The starting design is a 67-residue helical minibinder that lays its third and fourth helices against a DUF3887 domain-containing protein from the Bacteroidota/Chlorobiota group. All structures and binding changes described here come from computation, and none has been measured.

Target sequence: MKKLNLILGLIIFSAFFANTKAQTTKEALTQVLEFSKAKKFAEAAPLIAYDGTDETKKFKAAFNAKDENDLNSVKRICKKIKALVDISDSYEIGAQTEIEKDGIKWFVTEVGFKSGNQSLKTVFSFVKINDKFLLGDVD

Starting binder sequence: SLVKIFKSLDDEGQYQFIKKITKALIYKGLSREERRQLMEMTFMFAKKMGVDPTKLFLDVVDEVLDQ

Predicted starting complex, target first:
Amino acid sequence: MKKLNLILGLIIFSAFFANTKAQTTKEALTQVLEFSKAKKFAEAAPLIAYDGTDETKKFKAAFNAKDENDLNSVKRICKKIKALVDISDSYEIGAQTEIEKDGIKWFVTEVGFKSGNQSLKTVFSFVKINDKFLLGDVD
Amino acid sequence: SLVKIFKSLDDEGQYQFIKKITKALIYKGLSREERRQLMEMTFMFAKKMGVDPTKLFLDVVDEVLDQ
């Protein structure tokens, strides 16, 4: 009885742990959109790839919300995303694709920000760092 | 007549006209219907100019954030 419950617990834990590690760009993108809409810039920082002047961190780590320059960069990025959300009635997250550019593998998702009969089709590009997707570009 | 005004402008004037409409989408607390009407106008004029509406919008947002 106790050995069977332990075995079932290990199976359930392993399945849960595997599902947690299978993060997609859709999950990361949804979080960035919600934090940007809510003006939660410090909470968004861990989801956005550093692209400042420190070349050792560029697209290799997230922004640090405790660094004033990093937080200002995150605020600018999030305000741009918030503008897209604010002008739309809804948005539709497209399929993930993968491209390689300049030695970096990009995970690319198109979002359609809809208003009436029109859609602003915007491309969100992510890099994968330590099993996490970090936003690196909005175009 | 906003279309008549637009057609009367040279290329630079048309570009400035569409940027002003796009800024109104960003700055003003528009009703849902007003936003939809301005969005339709933005797409219509962008099409007449051969400009991508998404690129136009993001360029204008960047300009606003630089101020």

The binder's Met39 and Phe57 cover a hydrophobic patch formed by the target's helical Ala83, Leu84 and Ile87 and strand residue Leu120. On one flank, the binder's Asp62 and Asp66 meet the target's basic Arg76 and Lys80; on the other, its Arg32 and Arg36 meet the acidic Asp89. Throughout, residues numbered 76 or higher are the target's, and the rest are the binder's. Each trial modifies the working design, the best found up to that point.

The first trial places asparagine in place of Lys7, in helix 1, and lysine in place of Glu34, in helix 3, neither of which steadily touches the target. The predicted effect on binding is favorable, and both substitutions enter the working design. The new residues make no steady contact either, so the gain is unexplained and cannot be assigned to either one.

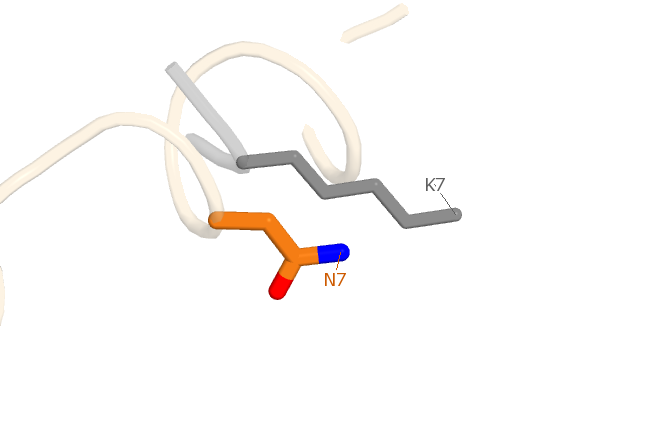
Asparagine in place of Lys7, with no target residue near enough to draw; close-ups show old side chains gray, new ones orange and target residues blue. The close-ups each come from a single predicted structure, whose polar contacts are dashed; a bond that most other predictions lack is treated as absent in the text.

Trial 2 combines glutamine in place of Met39, which contacts Ile87, Ser115, Gln118 and Leu120, with aspartate in place of Phe57, which covers Ala83, Leu84, Ile87 and Leu120. Versus the working design, the variant is predicted to be much the weaker binder. It finds no reliable placement, plausibly because polar groups are costly to bury against a hydrophobic patch.

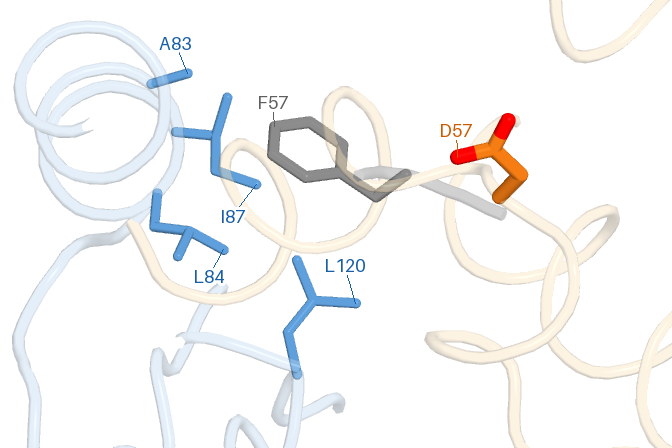
Aspartate in place of Phe57, overlaid on the earlier pose, with target Ala83, Leu84, Ile87 and Leu120.

Trial 3 puts valine in place of Phe43, a helix 3 residue lying along Gln118, Ser119 and Leu120. The substitution is expected to be neutral for binding and is not kept. Valine reaches only Gln118, suggesting that the ring's wider coverage contributes little.

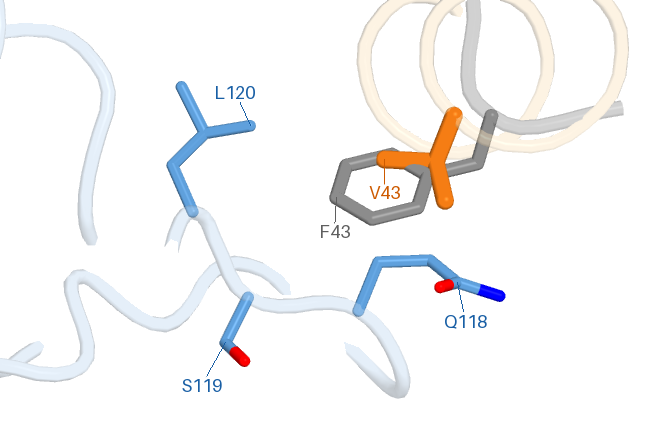
Valine in place of Phe43, with target Gln118, Ser119 and Leu120.

Trial 4 introduces lysine in place of Arg36, which pairs with Asp89 and touches Gly116, and leucine in place of Phe57 on the hydrophobic patch. The computed effect on binding is strongly unfavorable. Lys36 loses the salt bridge, and Leu57 retains only Leu120, although Leu25 and Ile26 reach parts of the vacated surface. Leucine may be too small for the patch, but the lost charge pair could also be responsible.

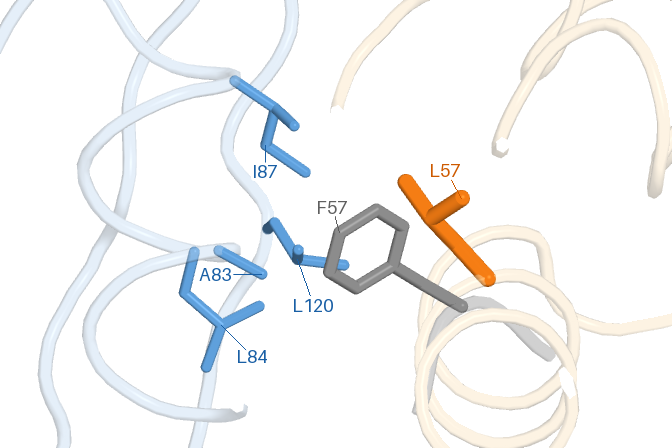
Leucine in place of Phe57, with target Ala83, Leu84, Ile87 and Leu120.

Trial 5 alters helix 4, with leucine in place of Thr54 and threonine in place of Asp62. Thr54 hydrogen-bonds to the backbone of Lys121 and touches Thr122, while Asp62 forms salt bridges with Arg76 and Lys80. The variant is modelled as a far weaker binder than the working design, and its position on the target becomes uncertain. Both substitutions remove polar anchors, and their effects cannot be separated here.

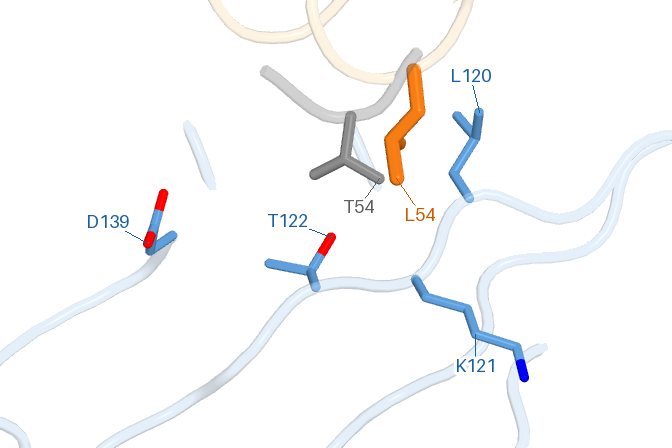
Leucine in place of Thr54, with target Leu120, Lys121, Thr122 and Asp139.

Trial 6 uses methionine in place of both Phe43, on the target's strand, and Leu58, which contacts Leu84 and Asp139. The pair is predicted to be neutral for binding and is set aside. Met43 touches only Gln118, while Met58 keeps Leu84 and trades Asp139 for Lys80 and Val138. Both sites appear able to accommodate a flexible hydrophobic chain.

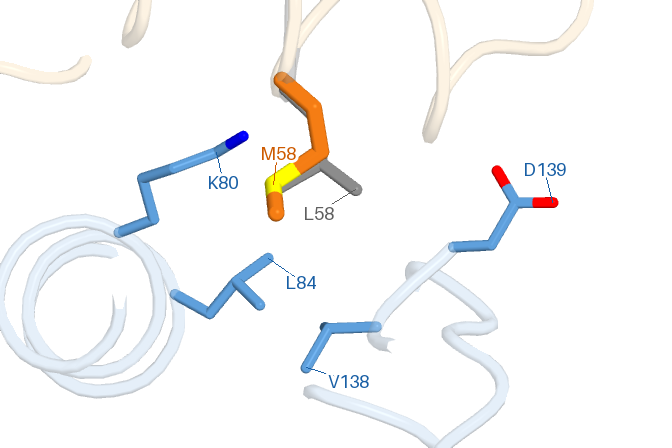
Methionine in place of Leu58, with target Lys80, Leu84, Val138 and Asp139.

Trial 7 puts lysine in place of Glu40, which hydrogen-bonds to Gln118 from helix 3. The predicted effect on binding is unfavorable. Lys40 only grazes Gln118, and Met39 loses its contact there too. Since the same hydrogen bond disappears harmlessly in trial 6, the cost may lie in presenting positive charge to a lysine-rich target.

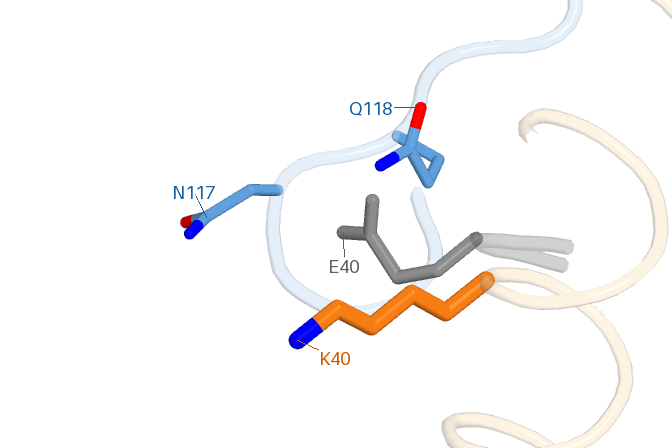
Lysine in place of Glu40, with target Asn117 and Gln118.

Trial 8 places lysine in place of Arg32, a salt-bridge partner of Asp89. The variant is expected to bind about as well as the working design, which stands. Lys32 still touches Asp89 without forming the bridge, so that pairing seems dispensable, perhaps because Arg36 also serves Asp89.

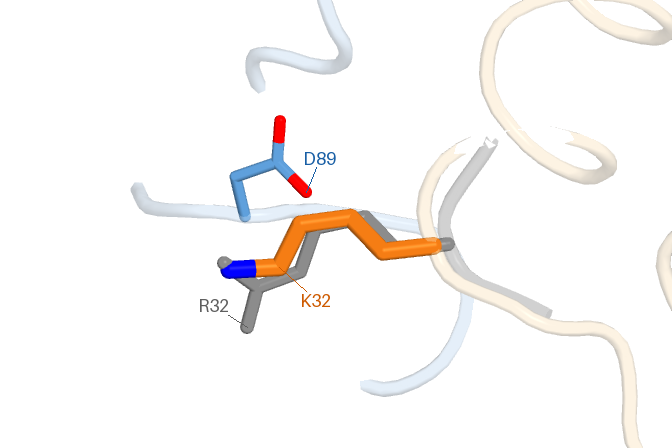
Lysine in place of Arg32, with target Asp89.

Trial 9 tests methionine in place of Thr54, the residue bonded to the Lys121 backbone. The substitution is computed to be neutral for binding and is not adopted. Met54 gives up the hydrogen bond but touches Leu84 and Leu120 as well as Lys121 and Thr122, so added packing may compensate. This tolerance points toward the loss of Asp62 in trial 5, although leucine may fit position 54 differently.

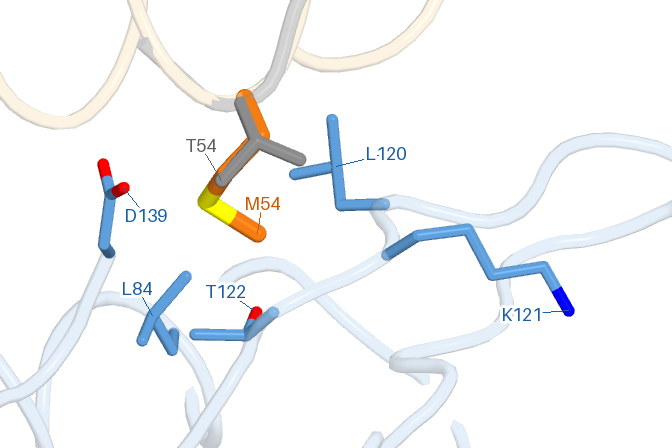
Methionine in place of Thr54, with target Leu84, Leu120, Lys121, Thr122 and Asp139.

Trial 10 returns to valine in place of the strand-facing Phe43, adding glutamate in place of Lys47, which has no steady target contact. The predicted effect on binding is null, and neither is retained. Val43 again touches only Gln118, and Glu47 stays clear of the target, which probably explains why this charge reversal matters little.

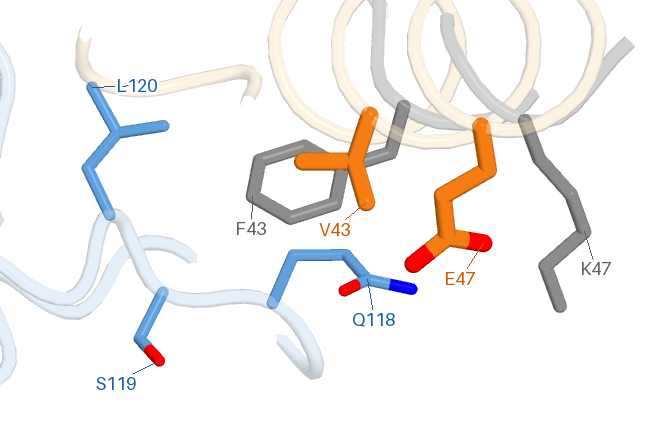
Valine in place of Phe43 and glutamate in place of Lys47, with target Gln118, Ser119 and Leu120.

Trial 11 introduces phenylalanine in place of Met39, between Ile87 and the target's strands, and tryptophan in place of Val61, which rests on Lys80 and Ala83 from helix 4. Against the working design, the variant is predicted to be the weaker binder. Phe39 extends to Ser88, Phe113, Lys114 and Ser119, while Trp61 leaves Ala83 for Arg76, Lys79 and Lys80. Despite the broader contact, either ring may disturb the close fit of the helices.

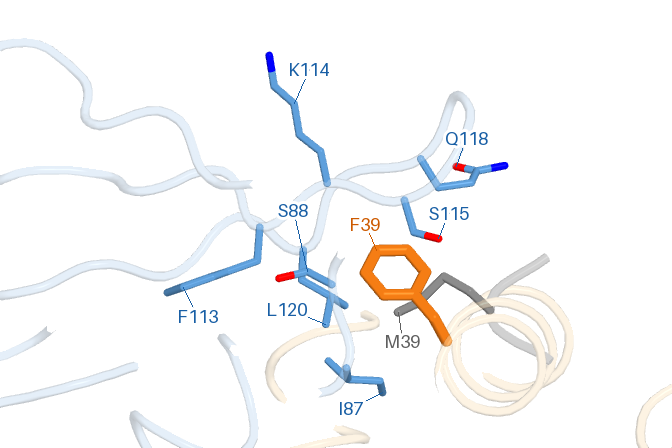
Phenylalanine in place of Met39, with target Ile87, Ser88, Phe113, Lys114, Ser115, Gln118 and Leu120.

Trial 12 puts glutamate in place of Gly29, which lies in the loop between helices 2 and 3 without steady target contact. The substitution is expected to benefit binding and joins the working design. Glu29 itself stays off the target, but Leu25 now meets Ala83, Asp86 and Ile87, and Leu38 reaches Ile87. Replacing a flexible glycine may settle the loop and draw these leucines onto the target's helix.

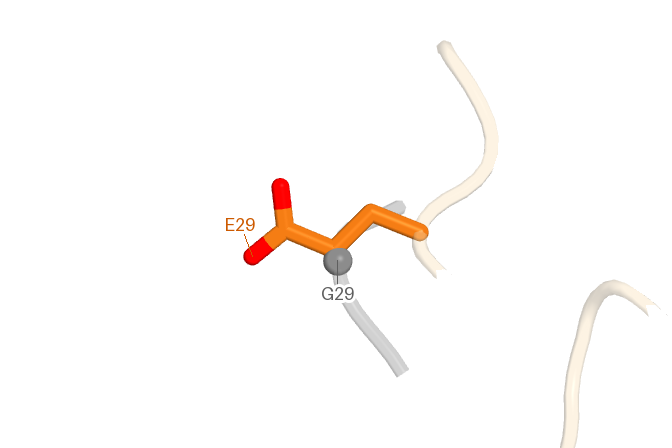
Glutamate in place of Gly29, the old binder overlaid on the new pose, with no target residue near enough to draw.

Trial 13 places glutamate in place of the C-terminal Gln67, which has no steady partner on the target. The computed effect on binding is strongly unfavorable. Glu67 makes no steady contact either, yet the distant Leu25 and Leu38 lose their newly gained packing. Local contacts do not explain this shift.

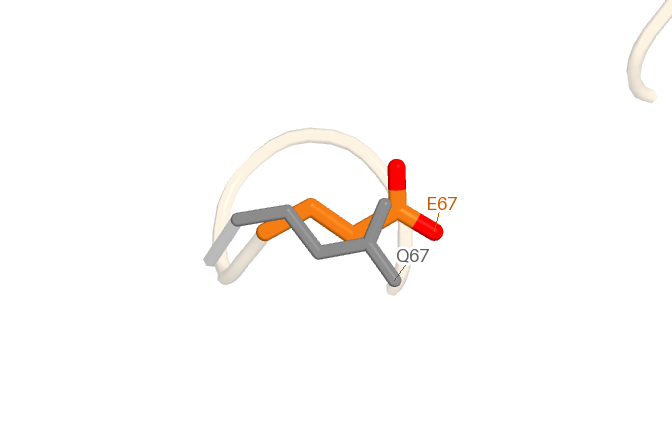
Glutamate in place of Gln67, with no target residue near enough to draw.

Trial 14 uses alanine in place of Leu65, a helix 4 residue lying against Arg76, Lys79 and Lys80. The variant is predicted to bind far more weakly than the working design. Ala65 scarcely reaches Arg76, and the packing of Leu25 and Leu38 again recedes. Arginine and lysine have long hydrocarbon stems, which leucine can probably cover and alanine cannot.

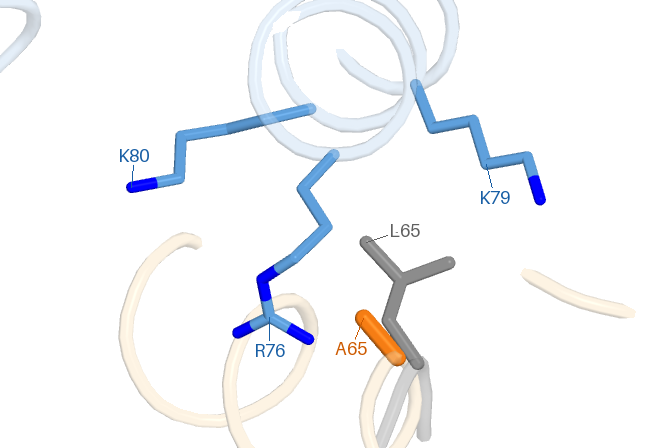
Alanine in place of Leu65, with target Arg76, Lys79 and Lys80.

Trial 15 puts methionine in place of Leu25, the helix 2 residue on Ala83, Asp86 and Ile87. The substitution is modelled as highly detrimental to binding. Met25 merely brushes Ile87, and Leu38 loses its hold on that residue. The longer chain may fit poorly enough to displace the neighboring packing.

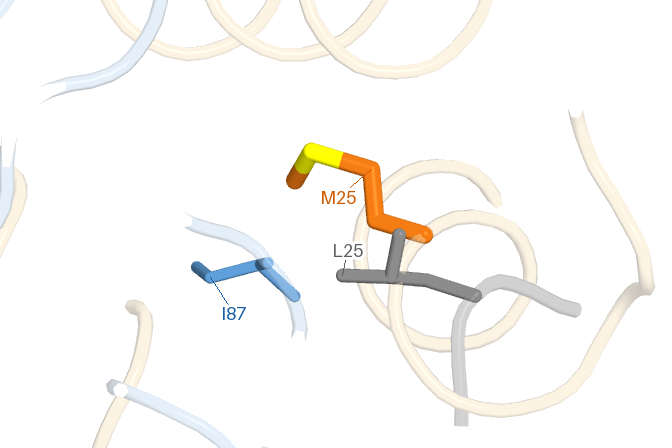
Methionine in place of Leu25, the old binder overlaid on the new pose, with target Ile87.

Trial 16 tests leucine in place of Val61, which contacts Lys80 and Ala83. The predicted effect on binding is strongly unfavorable. Leu61 keeps the same partners, but Leu25 and Leu38 come away from the target. As with tryptophan in trial 11, extra bulk here may prop the helices apart.

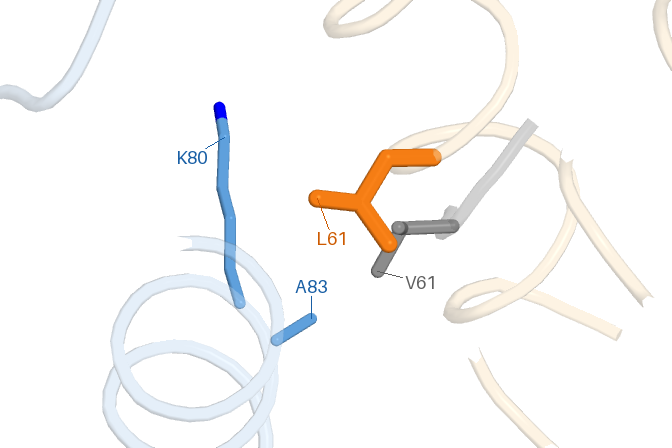
Leucine in place of Val61, with target Lys80 and Ala83.

Trial 17 combines lysine in place of Arg32 with asparagine in place of Asp66, residues that form salt bridges with Asp89 and Arg76 respectively. The variant is expected to be much weaker at binding than the working design. Both bridges become simple contacts, and Leu25 and Leu38 disengage. Because Lys32 alone is tolerated in trial 8, the lost charge at position 66 is the likelier cause, although that comparison predates Glu29.

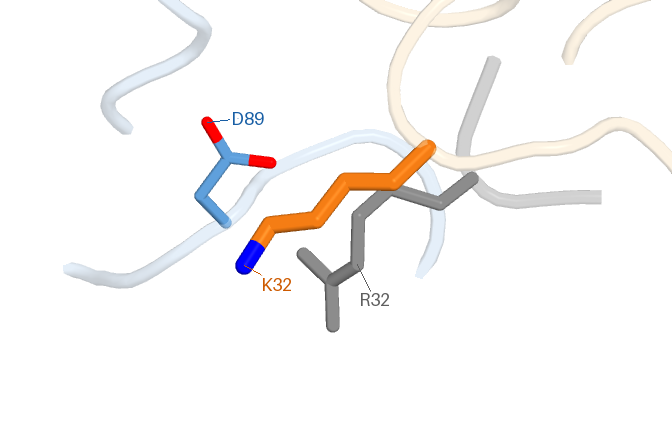
Lysine in place of Arg32, with target Asp89.

Trial 18 places serine in place of Leu25, which covers Ala83, Asp86 and Ile87. The substitution is predicted to be neutral for binding and is not kept. Ser25 makes no steady contact, but Leu38 remains on Ile87. Taken with the methionine result, this suggests that position 25 need not grip the target, provided it leaves the adjacent packing undisturbed.

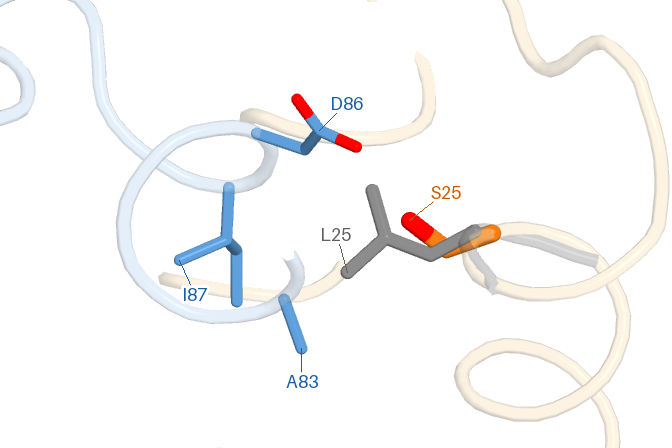
Serine in place of Leu25, with target Ala83, Asp86 and Ile87.

The best design overall is that of trial 12, carrying Asn7, Glu29 and Lys34. Its interface is confidently modelled and it is predicted to bind far better than the start, although none of these residues steadily touches the target.

Final binder sequence: SLVKIFNSLDDEGQYQFIKKITKALIYKELSREKRRQLMEMTFMFAKKMGVDPTKLFLDVVDEVLDQ

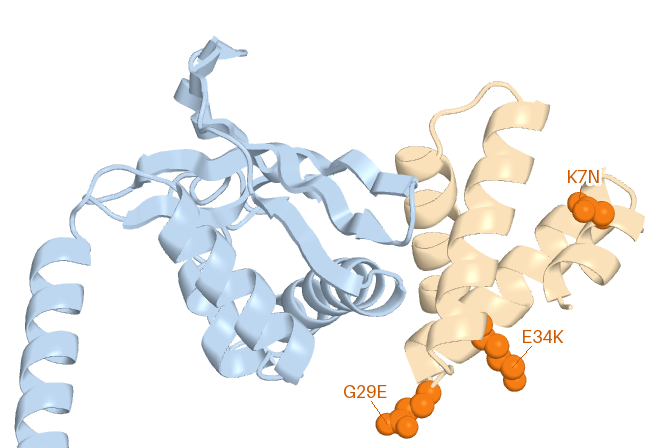
The final complex, with the target pale blue, the binder pale orange and side chains that differ from the start as orange spheres.

For this target, the predictions favor hydrophobic cover of Ala83, Leu84, Ile87 and Leu120, supplied by the binder's Met39 and aromatic Phe57, with Leu38 resting on Ile87. Along the target's basic helix they favor a compact valine at 61, a leucine at 65 and acidic side chains at 62 and 66. The evidence for positions 39, 57, 62 and 66 comes only from paired substitutions, whereas Glu29, which appears to act indirectly, is favored on its own. Positions 43, 47, 54 and 58 tolerate some variation, as do lysine at 32 and serine at 25. The predictions disfavor polar groups on the hydrophobic patch, added bulk at 61, a shortened side chain at 65, lysine at 40, methionine at 25 and glutamate at 67.